# Designing a minibinder against an Oscillospiraceae thioesterase

The binder covers a surface where strands, loops and a helix of the target meet, with hydrophobic side chains bordered by several arginines. The target is a thioesterase superfamily protein from Oscillospiraceae, and the binder is a 75-residue helical miniprotein. All structures and binding outcomes here are computed, and none is measured.

Target sequence: MEQENRSYTATEEVTPEKTAKAVGSGELEVYATPAMLALMEQAAAACLAPLLKEGETSVGAQIGSTHLSPSPLGATVRATATLLSFDGRTARFAVTAEDDFGKIGEGEHTRAVVGAQRFLQRMREKKPL

Starting binder: DSERQIQLVIDAVDESDLLPSEKRESKRLLRELARLGGFASDMQVMIALDFVDDGAGKELINFLEILIEHREAQQ

The predicted pose of the binder on its target:
């Protein structure tokens, strides 16, 4: 039998603040593409979290997706991240999303595991406010 | 700029505790990445530097290979 990859599914409702109109990414009251991407990333981060060591976190390095179908206000949407490879530092994911009527998105996502304090310190030193 | 970012990571690799073979291979990949246009973002630079700081030489090599793969897909 083939081995199953580790996966995680994040779920949300399409509330008014998650519509294209509300986030400013469009004029329609439909599920915003950036909201779908955020849910996909949330699923990937949650998928990876139990594998991280004390003091580690993951950051998104790249995400790409196609928004295949619109979802109406009030819909339930689900994003699934499937871990394709992980060497302890770089994780590659397949990401998909669906509503109750079928697939609404698919793509890929890369996360990097970094030292949380070290990474933040370098960011602040590079971009002092 | 792209050239400065590559050199920054090369310098970090040279100063690190990575294995000699890891230093050699990561620098080879950094030079290849430079030829393809360099790091696509400050985020990639910061991730690479974090791997160097943590002594994650094999993981750095794998990360750089992925970045090169992405650049080649965009050529």
């Amino acid at each position: 039998m083939e081995q199953e990859n580790r996966s995680y599914t994040a779920t949300e409702e399409v509330t008014p603040e998650k519509t294209a109109k509300a986030v400013g990414s469009g004029e329609l009251e439909v599920y915003a593409t950036p909201a779908m991407l955020a849910l996909m990333e949330q699923a990937a981060a949650a998928c990876l979290a139990p594998l991280l060591k004390e003091g580690e976190t993951s950051v998104g390095a790249q995400i790409g997706s196609t928004h295949l179908s619109p979802s109406p206000l009030g819909a339930t949407v689900r994003a699934t991240a499937t871990l394709l490879s992980f060497d302890g530092r770089t994780a590659r994911f397949a990401v998909t999303a669906e509503d109750d009527f079928g697939k609404i998105g698919e793509g890929e996502h890369t996360r990097a595991v970094v030292g949380a304090q070290r990474f933040l310190q370098r960011m602040r030193e590079k971009k002092p406010l | 700029d792209s050239e400065r970012q590559i050199q920054l990571v090369i310098d970090a690799v040279d100063e690190s505790d990575l294995l000699p073979s890891e230093k050699r291979e990561s620098k080879r990949l950094l030079r290849e990445l430079a030829r393809l246009g360099g790091f696509a973002s400050d985020m990639q630079v910061m991730i690479a530097l974090d791997f160097v700081d943590d002594g994650a030489g094999k993981e750095l090599i794998n990360f750089l290979e992925i970045l090169i793969e992405h650049r080649e897909a965009q050529q």

The binder uses its third and fourth helices. Its Met43, Met46 and Ile47 cover hydrophobic target residues, while its Asp50, Asp53, Asp54 and Glu69 pair with arginines.

1. What does D50F, in the binder's third helix, do? Prediction: The variant ranks lower. Asp50 forms salt bridges with target Arg89 and Arg118 and hydrogen bonds to the Gly115 backbone. Phenylalanine instead packs against target Val114, Arg118, Phe119 and Arg122, a trade that apparently does not pay in this design.

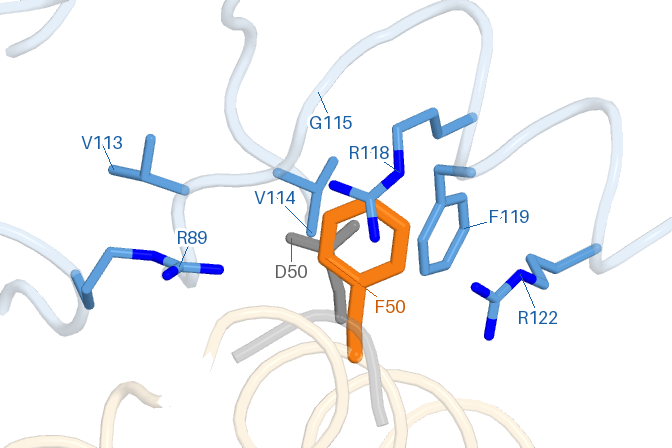
D50F near target Arg89, Arg118 and Phe119, with the old side chain gray, the new one orange and target residues blue. Here and below, any dashes link polar atoms that lie close in one sampled model; the text goes by what most predictions agree on, which may be fewer bonds.

2. How does the smaller replacement D50A fare? Prediction: It is less likely to bind, by the model, and no reliable complex emerges. Alanine probably gives up the salt bridges while offering little packing in return.

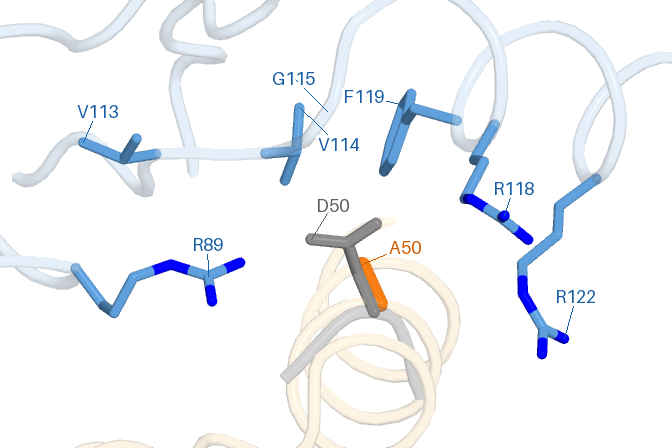
D50A beside target Arg89, Val114 and Arg118.

3. What follows from Q7R+D50M+I68V? Prediction: The ranking is about the same. Binder Met50 lies against target Val114, Arg118, Phe119 and Arg122, while binder positions 7 and 68 make no lasting target contact. Packing may offset the lost charge, but no replacement is tested alone.

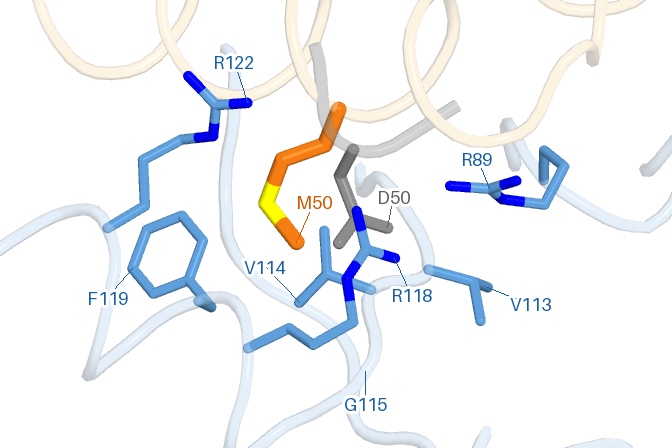
D50M among target Val114, Arg118, Phe119 and Arg122.

4. Does lengthening a third-helix acid with D53E matter? Prediction: Modelled binding hardly changes. Glutamate keeps the salt bridge to target Arg122, though it loses the packing against Arg118.

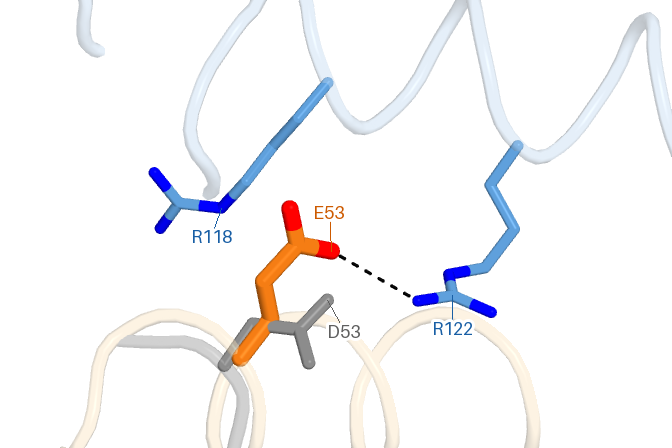
D53E with target Arg118 and Arg122.

5. What happens when E59R reverses a charge in the fourth helix? Prediction: The variant ranks far lower, and the model cannot place it with confidence. Binder Glu59 rests against target Asp87 and Arg89, so an arginine here may be repelled by Arg89.

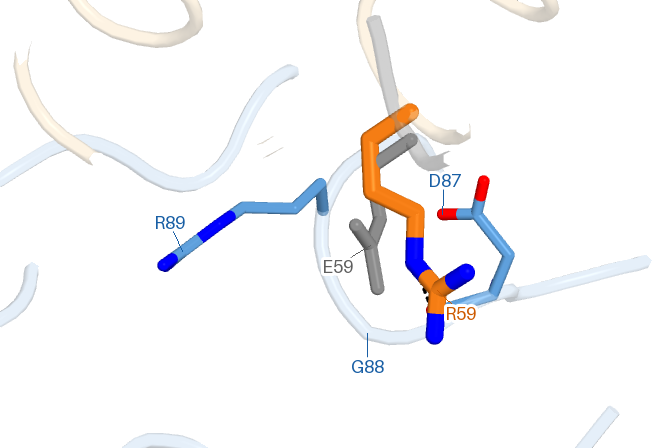
E59R beside target Asp87, Gly88 and Arg89.

6. What is the effect of Q44H, in the third helix? Prediction: The modelled interaction gets stronger, and this variant replaces the starting design as the current lead. Binder Gln44 has no steady partner, whereas histidine packs against target Ala61 and hydrogen bonds to its backbone, plausibly anchoring the helix to that strand. Binder His70 also gains contact with target Gln62.

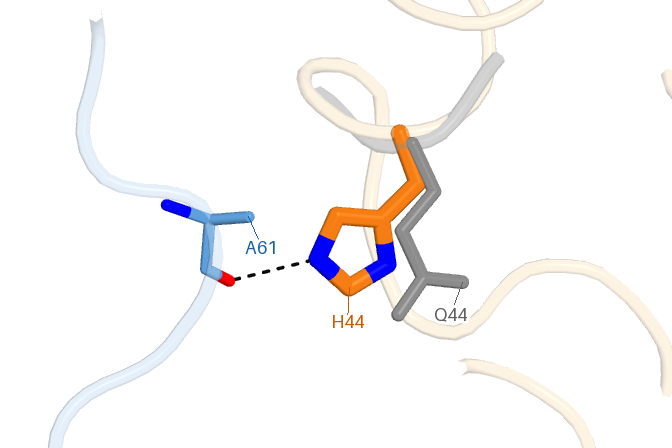
Q44H next to target Ala61.

7. How does E59D compare with the current lead? Prediction: It ranks lower. The shorter acid still touches target Arg89, but its charge sits close to that of target Asp87, which suggests repulsion.

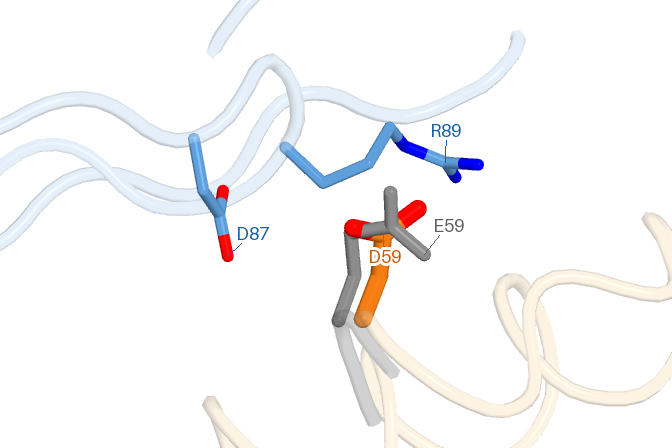
E59D with target Asp87 and Arg89.

8. What does D50F do with binder His44 present? Prediction: The modelled interaction gets much weaker. The ring packs against target Val114, Gly115, Arg118, Phe119 and Arg122, but the aspartate's polar bonds disappear. Binder Asp42 and Met43 also lose their respective contacts with target Lys126 and Val59.

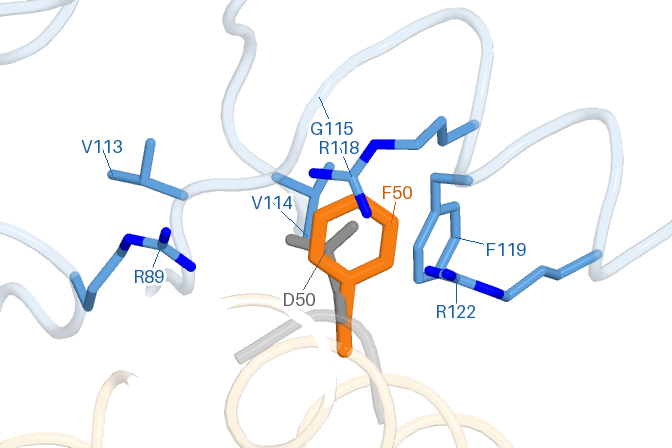
D50F near target Val114, Gly115, Arg118 and Phe119.

9. And D53E on the same lead? Prediction: It ranks about level. Either acid forms a salt bridge with target Arg122, which may be why length matters little here.

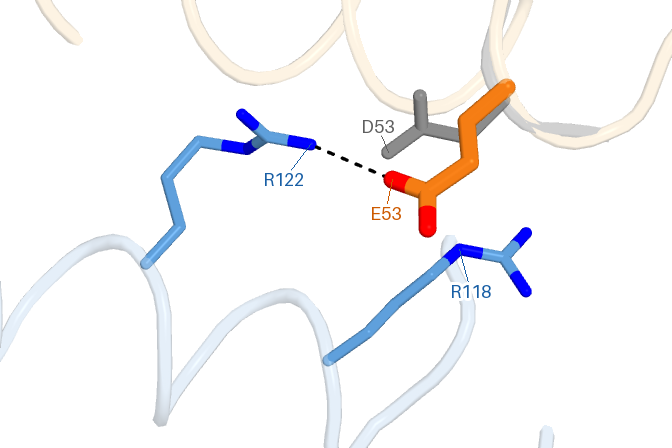
D53E beside target Arg118 and Arg122.

10. How does D42E+D53E+H70L fare? Prediction: The combination is predicted to boost binding and becomes the current lead. In the third helix, Glu42 adds salt bridges to target Lys126 and Lys127, and Glu53 retains the one to target Arg122. In the fourth, Leu70 takes over the packing against target Gln62. The earlier neutrality of D53E points toward the other replacements, but neither is isolated.

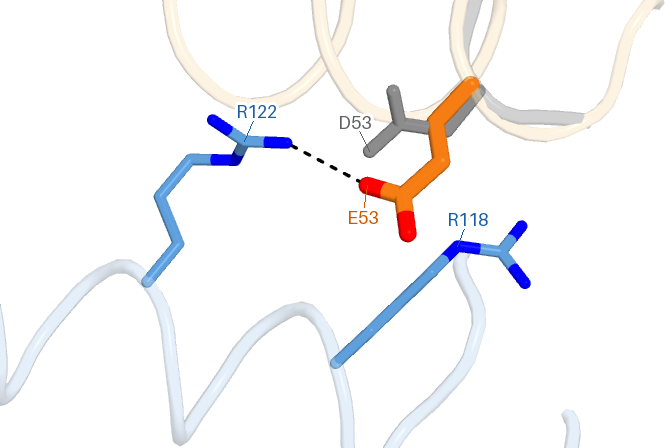
D53E, one of this variant's replacements, with target Arg118 and Arg122.

11. What comes of D50Y? Prediction: The variant is far less likely to bind, by the model. Tyrosine keeps the hydrogen bond to target Gly115 but loses the salt bridges to Arg89 and Arg118. Although binder Glu53 gains a bridge to target Arg118, binder Met43, Leu49 and Phe51 each lose packing, perhaps as the helix adjusts to the ring.

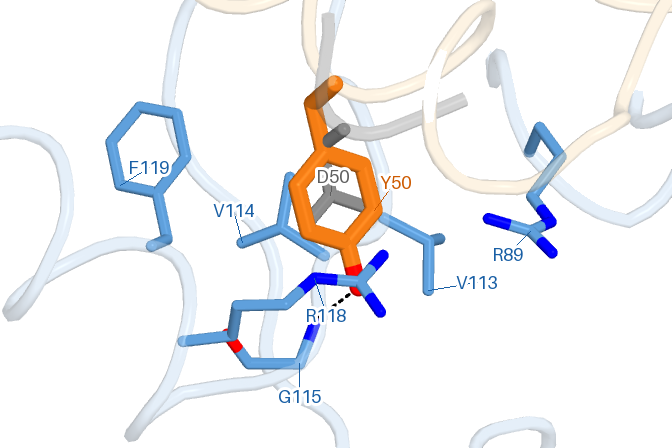
D50Y near target Arg89, Val114, Gly115 and Arg118.

12. What does an aromatic ring do in E59F? Prediction: It is predicted to diminish binding. Phenylalanine touches the same target residues, Asp87 and Arg89, while binder Phe51 loses contact with target Ala112. Together with E59R and E59D, this suggests that both the charge and the reach of glutamate matter.

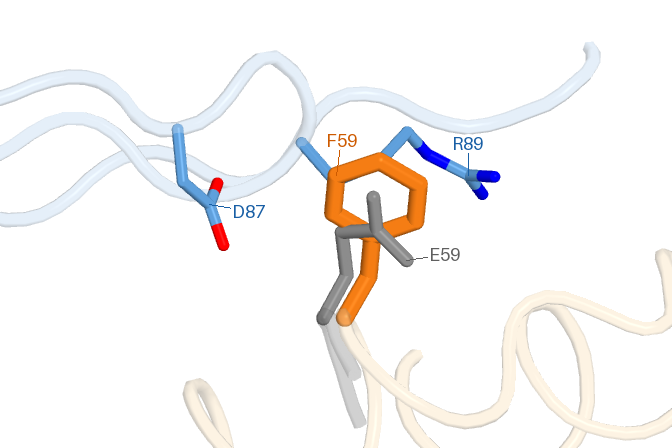
E59F beside target Asp87 and Arg89.

13. How does D50F fare on the lead carrying D42E+D53E+H70L? Prediction: It ranks higher and becomes the current lead. Binder Phe50 lies against target Val114, Arg118, Phe119 and Arg122, and binder Glu53 picks up the salt bridge to Arg118. The longer acid may cover for the missing aspartate, making the packing worthwhile where it was not in variants 1 and 8. Yet D50Y gains that bridge too, so the contacts do not fully explain the result.

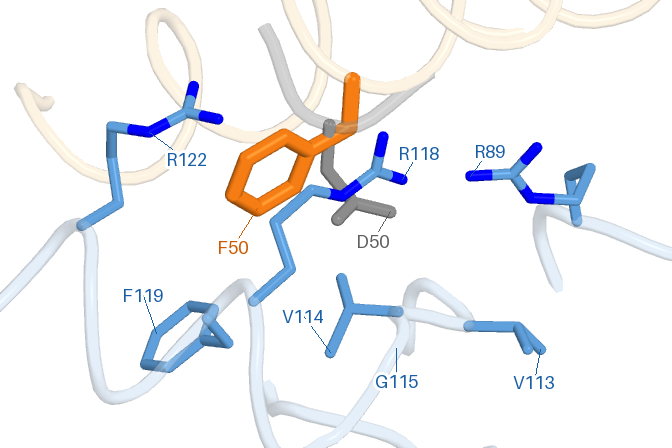
D50F among target Val114, Arg118, Phe119 and Arg122.

14. What does L70S do in the fourth helix? Prediction: It is predicted to weaken binding sharply. Leucine packs against target Gln62, which serine scarcely reaches, so this position seems to need bulk.

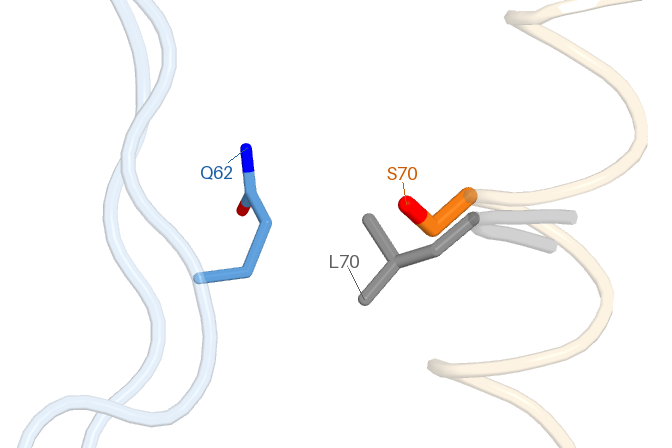
L70S next to target Gln62.

15. What follows when E42Q removes a charge? Prediction: The ranking holds roughly steady, and the current lead keeps Glu42. A hydrogen bond to target Lys126 replaces the salt bridge and appears to serve about as well.

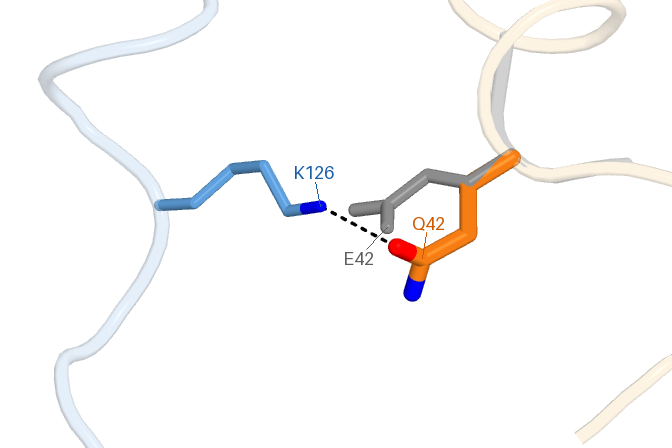
E42Q beside target Lys126.

16. How does H44Y+E53N+N62R compare? Prediction: It ranks far lower, with no dependable bound structure. The replacements alter the binder's links to target Ala61 (from His44), Arg118 and Arg122 (from Glu53), and Asp87 (from Asn62). Shifting the charge toward positive may suit this arginine-rich surface poorly, but no single replacement can be blamed.

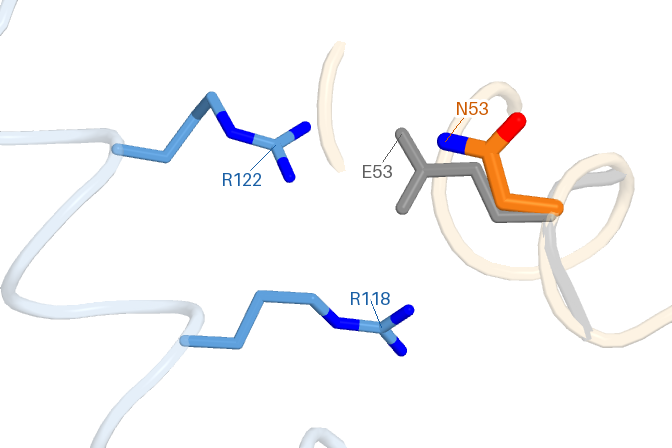
E53N laid onto the earlier design's pose, with target Arg118 and Arg122.

The best design overall is variant 13, which carries D42E+Q44H+D50F+D53E+H70L. It ranks far higher than the start, and its interface is predicted with confidence.

Final binder: DSERQIQLVIDAVDESDLLPSEKRESKRLLRELARLGGFASEMHVMIALFFVEDGAGKELINFLEILIELREAQQ

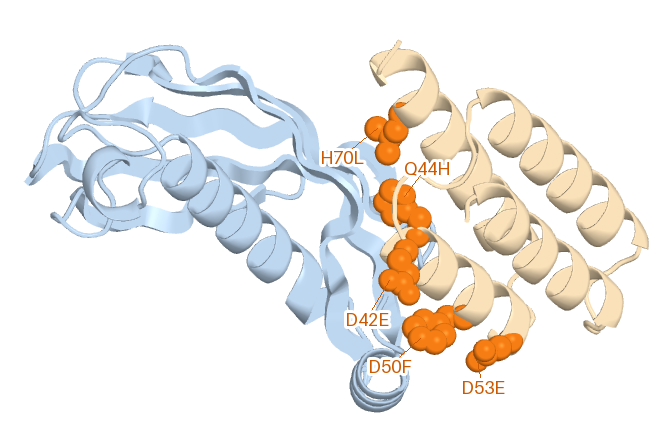
The final complex, with the target pale blue, the binder pale orange and side chains that differ from the start as orange spheres.

Against this target, the predictions favor a hydrophobic center bordered by acids. Binder Met43, Met46, Ile47 and Phe50 cover target Val59, Ala112, Val114 and Phe119, while binder Glu53, Asp54 and Glu69 pair with target Arg89, Arg92, Arg118 and Arg122. Several of these binder positions are never varied, so their roles rest on modelled contacts alone.

Around that center, the model prefers histidine at binder position 44 to meet the backbone of target Ala61, glutamate at 59 beside target Arg89, and a bulky side chain such as leucine at 70 against target Gln62. Binder position 42 accepts glutamate or glutamine as a partner for target Lys126.

The predictions argue against arginine, aspartate or phenylalanine at binder position 59, serine at 70, and alanine or tyrosine at 50. Phenylalanine at 50 is favored only once D42E+D53E+H70L is in place, so trading salt bridges for packing is best judged together with the rest of the interface.